Interviewer: The target is a bacterial putative pre-16S rRNA nuclease: MRQRLLGIDYGDKNIGLALADLGSIALPYKIINNNGFEGIVSQLKKIIAAENIEVIVVGLPHSLSGETNERFVITRKFIDALTKELDIKIVGVDEQMTSKLYDKQGVKKDIDKHAAAAILDTYLAQQN

The starting minibinder is: SKELERKVRKLLKKFERLEKLTKEALKTGFFPELFLSLKIRAIILKNQLREQIKKGAFEKKTYKTLKKNYKELKKAYEEAIKAINQ

Folding the sequences together gives this model.
Amino acid sequence: MRQRLLGIDYGDKNIGLALADLGSIALPYKIINNNGFEGIVSQLKKIIAAENIEVIVVGLPHSLSGETNERFVITRKFIDALTKELDIKIVGVDEQMTSKLYDKQGVKKDIDKHAAAAILDTYLAQQN
Amino acid sequence: SKELERKVRKLLKKFERLEKLTKEALKTGFFPELFLSLKIRAIILKNQLREQIKKGAFEKKTYKTLKKNYKELKKAYEEAIKAINQ
Repeated sequence: MRQRLLGIDYGDKNIGLALADLGSIALPYKIINNNGFEGIVSQLKKIIAAENIEVIVVGLPHSLSGETNERFVITRKFIDALTKELDIKIVGVDEQMTSKLYDKQGVKKDIDKHAAAAILDTYLAQQN
Repeated sequence: SKELERKVRKLLKKFERLEKLTKEALKTGFFPELFLSLKIRAIILKNQLREQIKKGAFEKKTYKTLKKNYKELKKAYEEAIKAINQ
């Protein structure tokens, strides 16, 4: 049985999405606008149905100092809210400062879907 | 452990090489979405390794996860390069 996964890089303005099957490389999928929780849930429900998603993986940004940051708290709340609204498995994966890394590397456009793919990379590597 | 640190530093150099390889591959115009994705993911994972080195916080499990990620990204790169040459 092939398990289909959706990776999410949750941002204030844009939300990056990626797809993977268990045991394969993740692929960047699309970027959707963050128009508020109801709009996000509506779009995610359509994607879940269309792509037969069984697991959502959301990146949890941690600072390297170990301190909880504003992005972590916001993303944790998003995961909690999604878990109440959707009947599929939703998992947070710890990641480090991915938004800062984009700025330092000068790659700005469309980066969020590639960040979502990196989130899935980490999750998939942990599943063995 | 000094052996784990040596392995982590070696893996960092591999991600640095992969970043350079994917930058060059983007210049070909072939598979631009794939090579861009591989480049960005190599940069992200490279920087995670750099922060571990900077903090001296080496974990064997984290090293194994990042090494596995490197192997998958390198495999995807090599398959794409082979497709260009066919």

Every structure and every verdict on binding here comes from computation rather than measurement.

What happens with glycine in place of the binder's Lys55 and glutamate in place of its Ala76?

Designer: The pair is predicted to diminish binding, so the starting design remains the incumbent, our best so far. The replacements sit in helices 2 and 3, respectively. Neither design can be placed reliably on the target, so contacts offer no explanation.

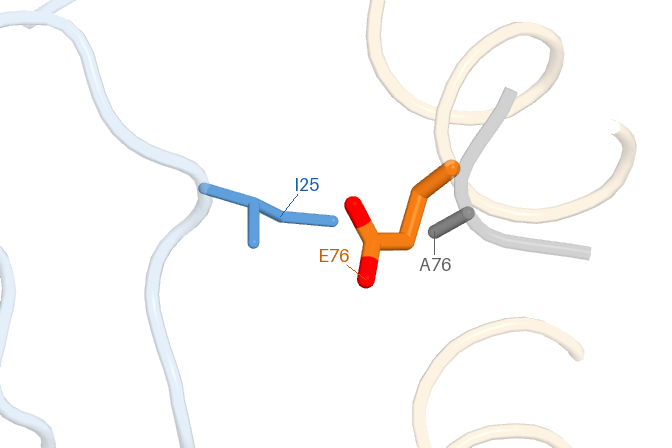
Glutamate in place of Ala76, with the old side chain gray, the new one orange and the target's Ile25 blue. These views use one predicted model apiece and draw its polar contacts as dashes; the text counts only contacts that most of the models share.

Interviewer: What about tyrosine in place of Lys55, with glutamine in place of Lys68?

Designer: This mutant is predicted to boost binding greatly and becomes the incumbent. The binder now has a defined placement, with Tyr55 against the target's Leu64 and Gln68, in helix 3, against the target's Ala125. Neutral side chains may suit those nonpolar partners better than charged lysines, though neither replacement can be credited alone.

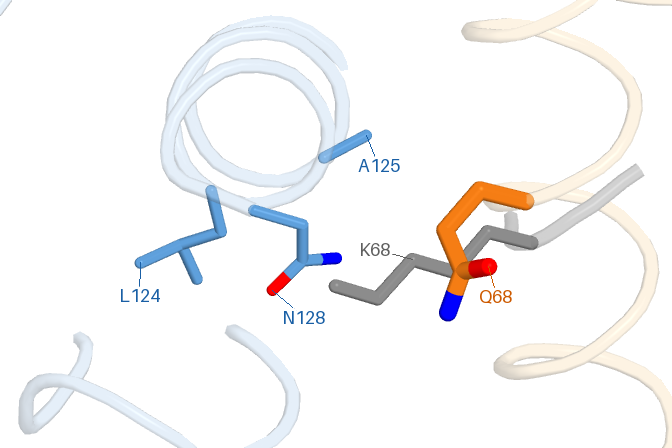
Glutamine in place of Lys68, with the target's Leu124, Ala125 and Asn128.

Interviewer: And serine in place of Glu72, in helix 3?

Designer: It is predicted to stabilize the complex and is carried forward. Both residues only graze the target's Ile25, so local contacts don't explain the gain. Elsewhere, the binder's Ile44 picks up a contact with the target's Tyr102.

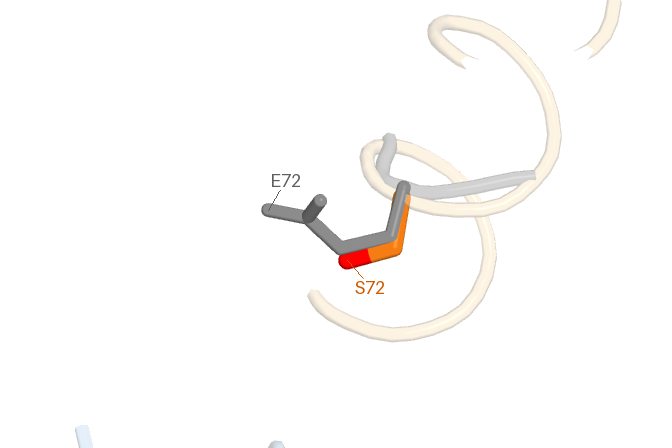
Serine in place of Glu72, with no target residue near enough to draw.

Interviewer: How does valine in place of Asn69 fare, on the same helix?

Designer: Valine is predicted to boost binding, and it joins the incumbent. Like asparagine, it rests against the target's Asp121, but its compact, branched shape may fit better. The binder's Glu51 also gains a hydrogen bond to the target's Ser99 backbone, while the contact between binder Ile44 and target Tyr102 disappears.

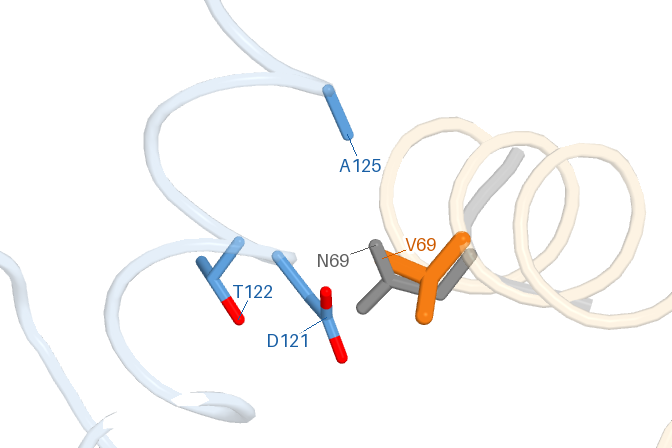
Valine in place of Asn69, with the target's Asp121, Thr122 and Ala125.

Interviewer: What does proline in place of Tyr55 do?

Designer: It is predicted to destabilize the complex, so tyrosine stays. The aromatic ring lies against the target's Leu64 and Ser65 loop, whereas proline makes no lasting contact. Proline also lacks the backbone hydrogen that helices rely on. A disturbed helix 2 could explain why the binder's Asn47 leaves the target's Thr98 and the binder's Gln48 loses its hydrogen bonds to the target's Gln96.

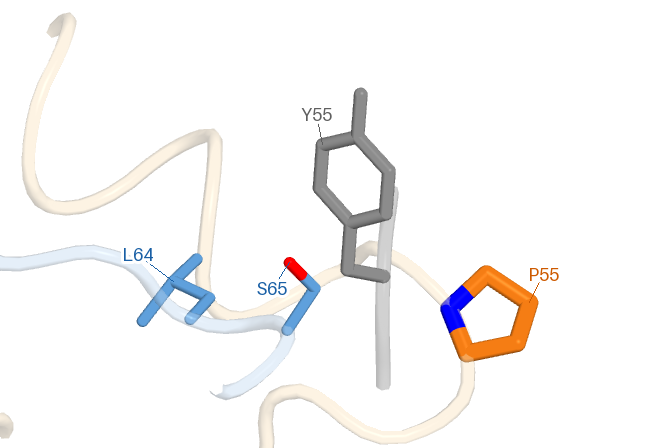
Proline in place of Tyr55, with the target's Leu64 and Ser65.

Interviewer: Suppose helix 3 has tyrosine in place of Leu73.

Designer: Predicted binding is essentially unchanged, and leucine is retained. Leucine only skims the target's Ile25 and Asp121, while tyrosine leans on both and hydrogen-bonds to the aspartate. The binder's Thr65 also reaches the target's Gln126. Losses may cancel those gains: binder Ser37 parts from target Pro28, and hydrogen bonding from binder Gln48 and Glu51 is reduced.

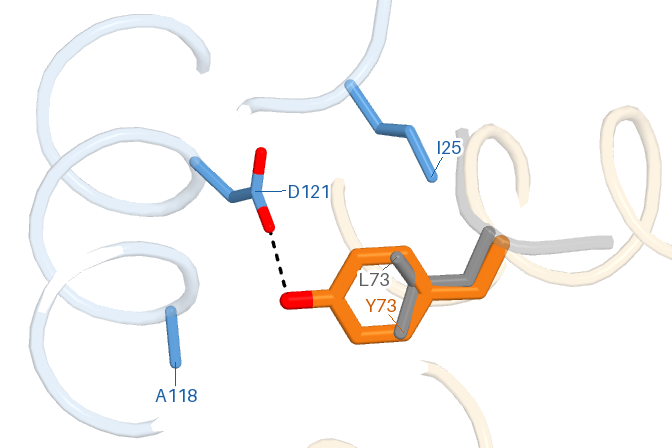
Tyrosine in place of Leu73, with the target's Ile25, Ala118 and Asp121.

Interviewer: What about serine in place of Ile44, in helix 2?

Designer: That replacement is predicted to diminish binding and is dropped. Isoleucine makes a nonpolar contact with the target's Ala115, while the small, polar serine merely brushes the target's Thr98 and Leu101. The binder's Gln48 and Glu51 also lose hydrogen bonds to the target's backbone, suggesting that isoleucine helps seat this stretch of helix.

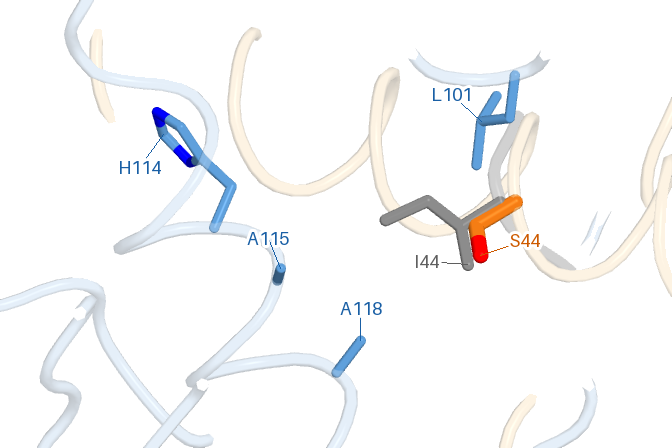
Serine in place of Ile44, with the target's Leu101, His114, Ala115 and Ala118.

Interviewer: A turn earlier in that helix, what follows from tyrosine in place of Arg41?

Designer: It is predicted to destabilize the complex severely, so the incumbent stands. Arginine hydrogen-bonds to the target's Ala26 backbone, lies along its Ala117 and Ala118, and forms a salt bridge with its Asp121. With tyrosine, the binder has no dependable placement. A rigid, neutral ring probably cannot substitute for a flexible chain with a positive tip.

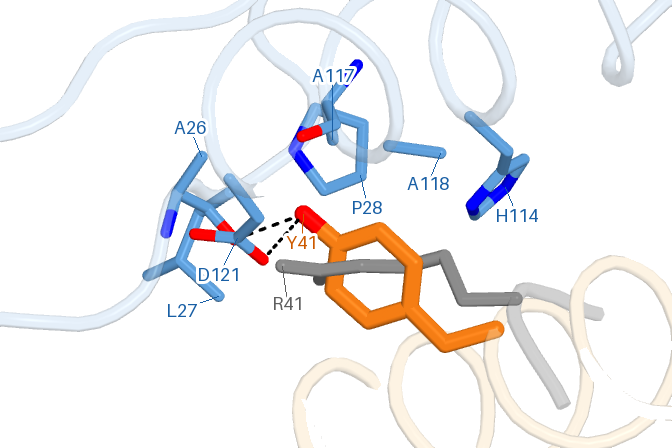
Tyrosine in place of Arg41, with target residues including Ala26, Ala117, Ala118 and Asp121.

Interviewer: And tyrosine in place of Ile44, together with leucine in place of Val69?

Designer: Together they are predicted to diminish binding sharply, and neither is kept. The incumbent's residues meet the target's Ala115 and Asp121, respectively, but the mutant's position on the target is uncertain. Both new side chains are larger, so crowding is plausible, though either could be responsible.

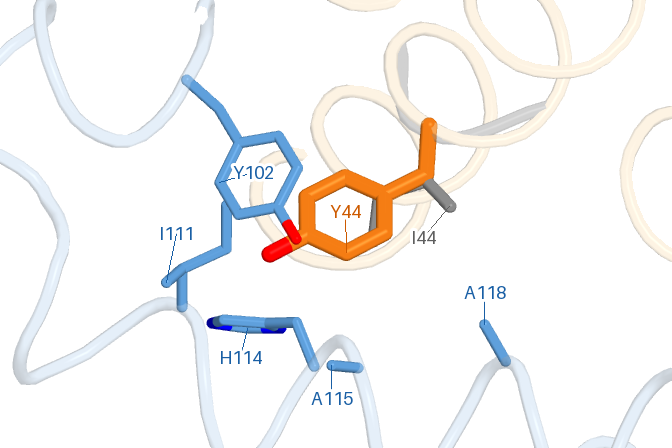
Tyrosine in place of Ile44, overlaid on the incumbent's pose, with the target's Tyr102, Ile111, His114, Ala115 and Ala118.

Interviewer: How about valine in place of Gln48 and asparagine in place of Glu51?

Designer: This helix 2 mutant is predicted to destabilize the complex and is set aside. Gln48 touches the target's Gln96 and Thr98 and makes backbone-mediated hydrogen bonds with the former. Valine still touches Gln96 but makes no such bonds. The binder's Glu51 reaches the target's Thr98 and Ser99, whereas the shorter asparagine meets the target's Leu64 and hydrogen-bonds to its Gln96. The binder's Gln52 loses its own bond to that residue. The rearranged polar network probably fits less well, but the two effects can't be separated.

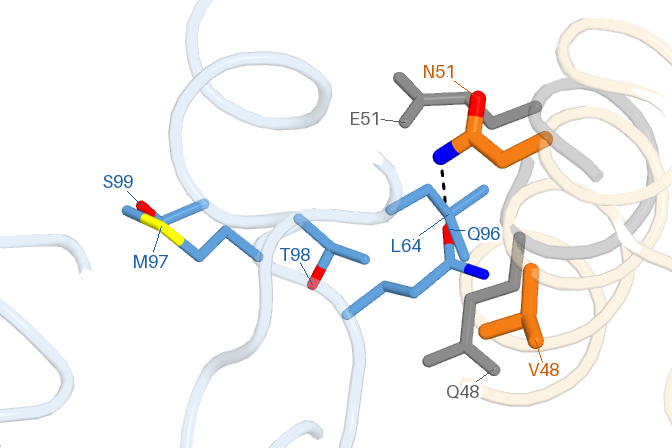
Valine in place of Gln48 and asparagine in place of Glu51, with target residues including Leu64, Gln96, Thr98 and Ser99.

Interviewer: What happens with lysine in place of Leu73?

Designer: Lysine is predicted to diminish binding greatly, so leucine remains. The light contact with the target's Ile25 and Asp121 vanishes, and the binder settles differently. It gains contacts with the target's Leu27, Ile111 and Ala125, while binder Asn47, Ala57 and Thr65 lose their partners. Since tyrosine is tolerated here, a bulky, uncharged residue may help hold helix 3 in position.

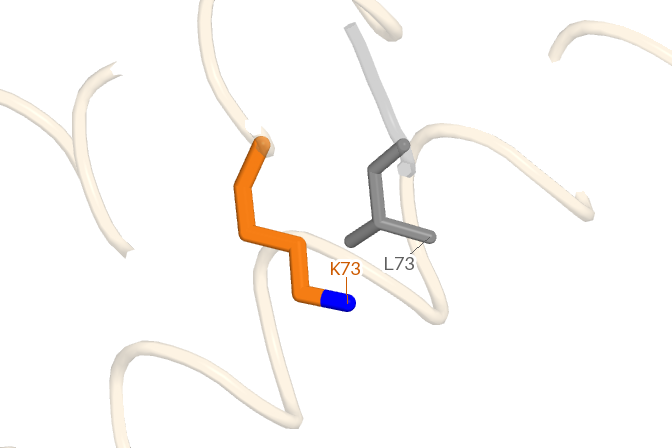
Lysine in place of Leu73, with the earlier binder overlaid on the mutant's pose and no target residue near enough to draw.

Interviewer: And threonine in place of Val69?

Designer: The predicted stability of the complex hardly moves, and valine stays. Both sit against the target's Asp121. They are similar in size and both branch next to the backbone, so shape seems to matter more here than polarity.

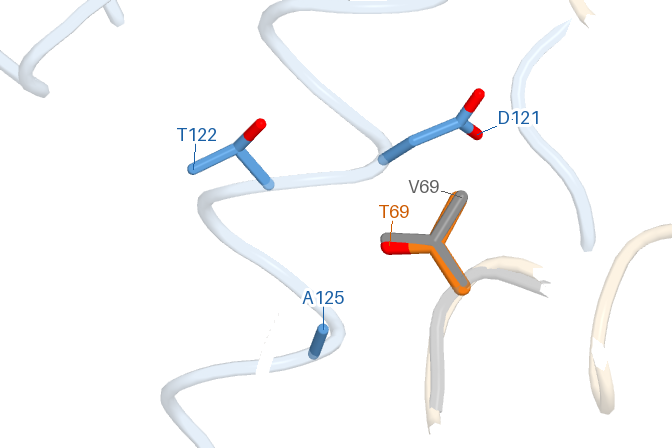
Threonine in place of Val69, with the target's Asp121, Thr122 and Ala125.

Interviewer: What of tyrosine in place of Ile44, this time with tyrosine in place of Gln48?

Designer: The combination is predicted to destabilize the complex greatly and is discarded. Tyr44 meets the target's Thr98, Tyr102 and Ala118 instead of its Ala115. The binder's Tyr48 touches the target's Gln96 without glutamine's hydrogen bonds, and binder Asn47 and Glu51 lose their contacts. New ones appear, including a salt bridge from binder Glu33 to target Lys113, but apparently don't compensate. One or both rings may push the polar network apart.

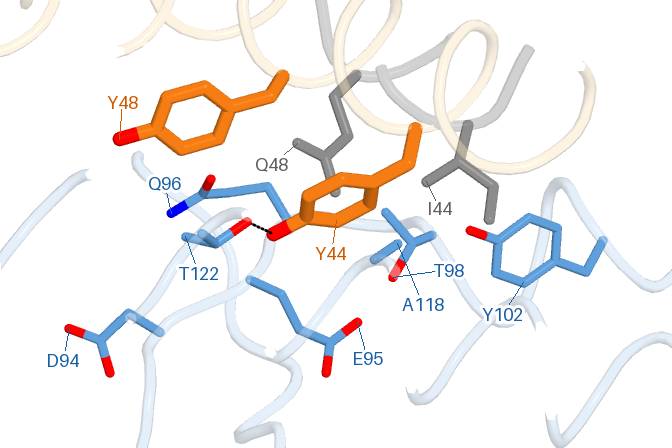
Tyrosines in place of Ile44 and Gln48, with target residues including Gln96, Thr98, Tyr102 and Ala118.

Interviewer: How does methionine in place of Ser72 compare?

Designer: It is predicted to leave binding about level, so serine is kept. Serine just grazes the target's Ile25, while methionine reaches its Ala125, and binder Ile44 gains a contact with target Ile111. Since two such different neutral residues perform alike, the earlier gain here may come from removing glutamate's charge.

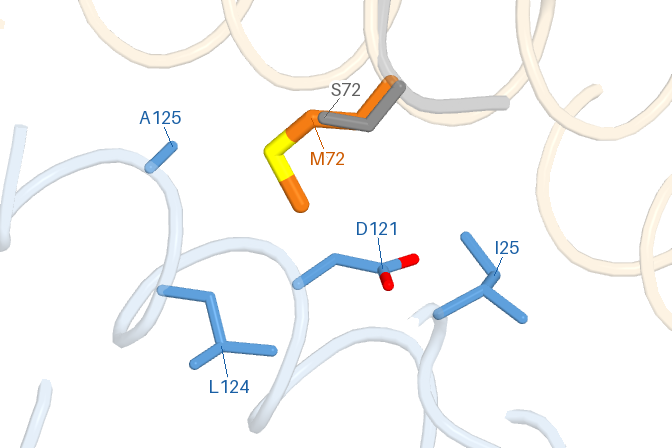
Methionine in place of Ser72, with the target's Ile25, Asp121, Leu124 and Ala125.

Interviewer: What about arginine in place of Glu51, plus lysine in place of Ala57 in the loop after helix 2?

Designer: These replacements are predicted to diminish binding, leaving the incumbent as it is. Lysine preserves alanine's contact with the target's Leu64 and adds a hydrogen bond to that residue's backbone. Arginine, however, gives up glutamate's hold on the target's Thr98 and Ser99 and only skims its Leu64 and Gln96. The binder's Asn47 loses its contact, and its Gln48 loses its hydrogen bonds.

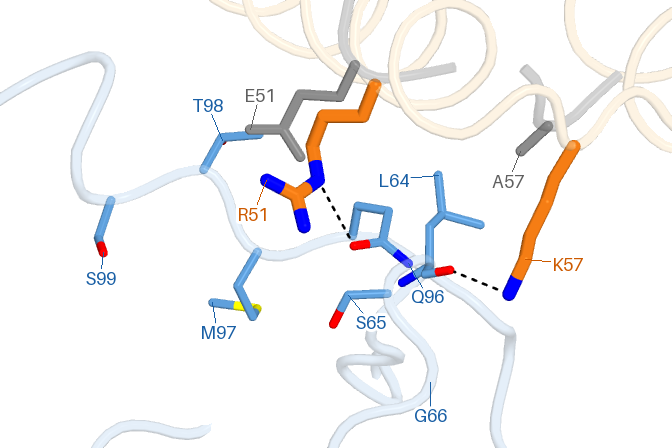
Arginine in place of Glu51 and lysine in place of Ala57, with target residues including Leu64, Gln96, Thr98 and Ser99.

Interviewer: And arginine in place of Glu51 by itself?

Designer: Alone, it is also predicted to destabilize the complex, so glutamate stays. Arginine lies against the target's Gln96, the bond to the target's Ser99 is gone, and the same losses recur at binder Asn47 and Gln48. The lysine is therefore not needed for the setback. Glutamate can accept a hydrogen bond from a backbone amide, a role that the longer, positive arginine probably cannot fill.

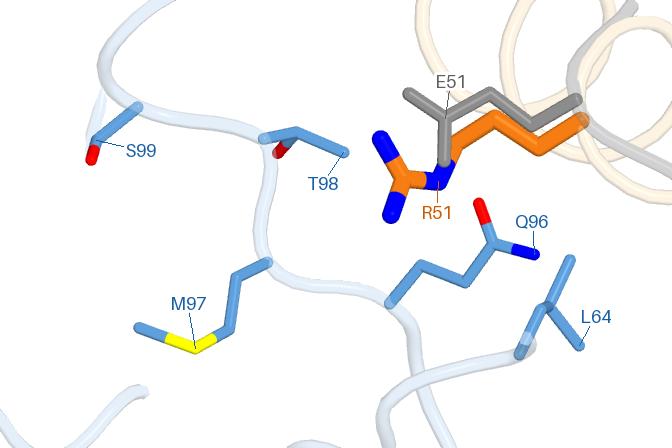
Arginine in place of Glu51, with the target's Leu64, Gln96, Met97, Thr98 and Ser99.

Interviewer: Which design comes out best overall?

Designer: The incumbent, carrying tyrosine in place of Lys55, glutamine in place of Lys68, valine in place of Asn69 and serine in place of Glu72. Its interface is modelled with confidence, and it is predicted to bind far better than the start.

Its sequence is: SKELERKVRKLLKKFERLEKLTKEALKTGFFPELFLSLKIRAIILKNQLREQIKYGAFEKKTYKTLKQVYKSLKKAYEEAIKAINQ

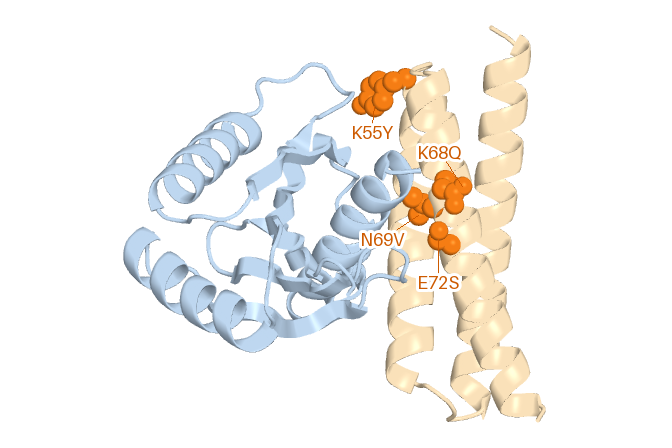
The whole final complex, with the target pale blue, the binder pale orange and side chains that differ from the start as orange spheres.

Interviewer: What does this target want from a binder?

Designer: The predictions favor an interface carried mainly by the binder's helix 2. They favor arginine at 41 to pair with the target's Asp121, and a medium-sized nonpolar residue such as isoleucine at 44 against the target's Ala115. Glutamine at 48 and glutamate at 51 supply hydrogen bonds to the target's Gln96 to Ser99 stretch, and tyrosine at 55 covers the target's Leu64.

On helix 3, they favor a small branched residue at 69, an uncharged one at 72, and leucine or tyrosine at 73. Glutamine fits at 68, although its contribution is never isolated.

They argue against proline at 55, lysine at 73, arginine at 51, serine at 44 and tyrosine at 41. Tyrosine at 44 is suspect too, though it appears only in pairs. Across these models, new contacts bring no net gain when they come at the cost of the hydrogen bonds from the binder's Gln48 and Glu51.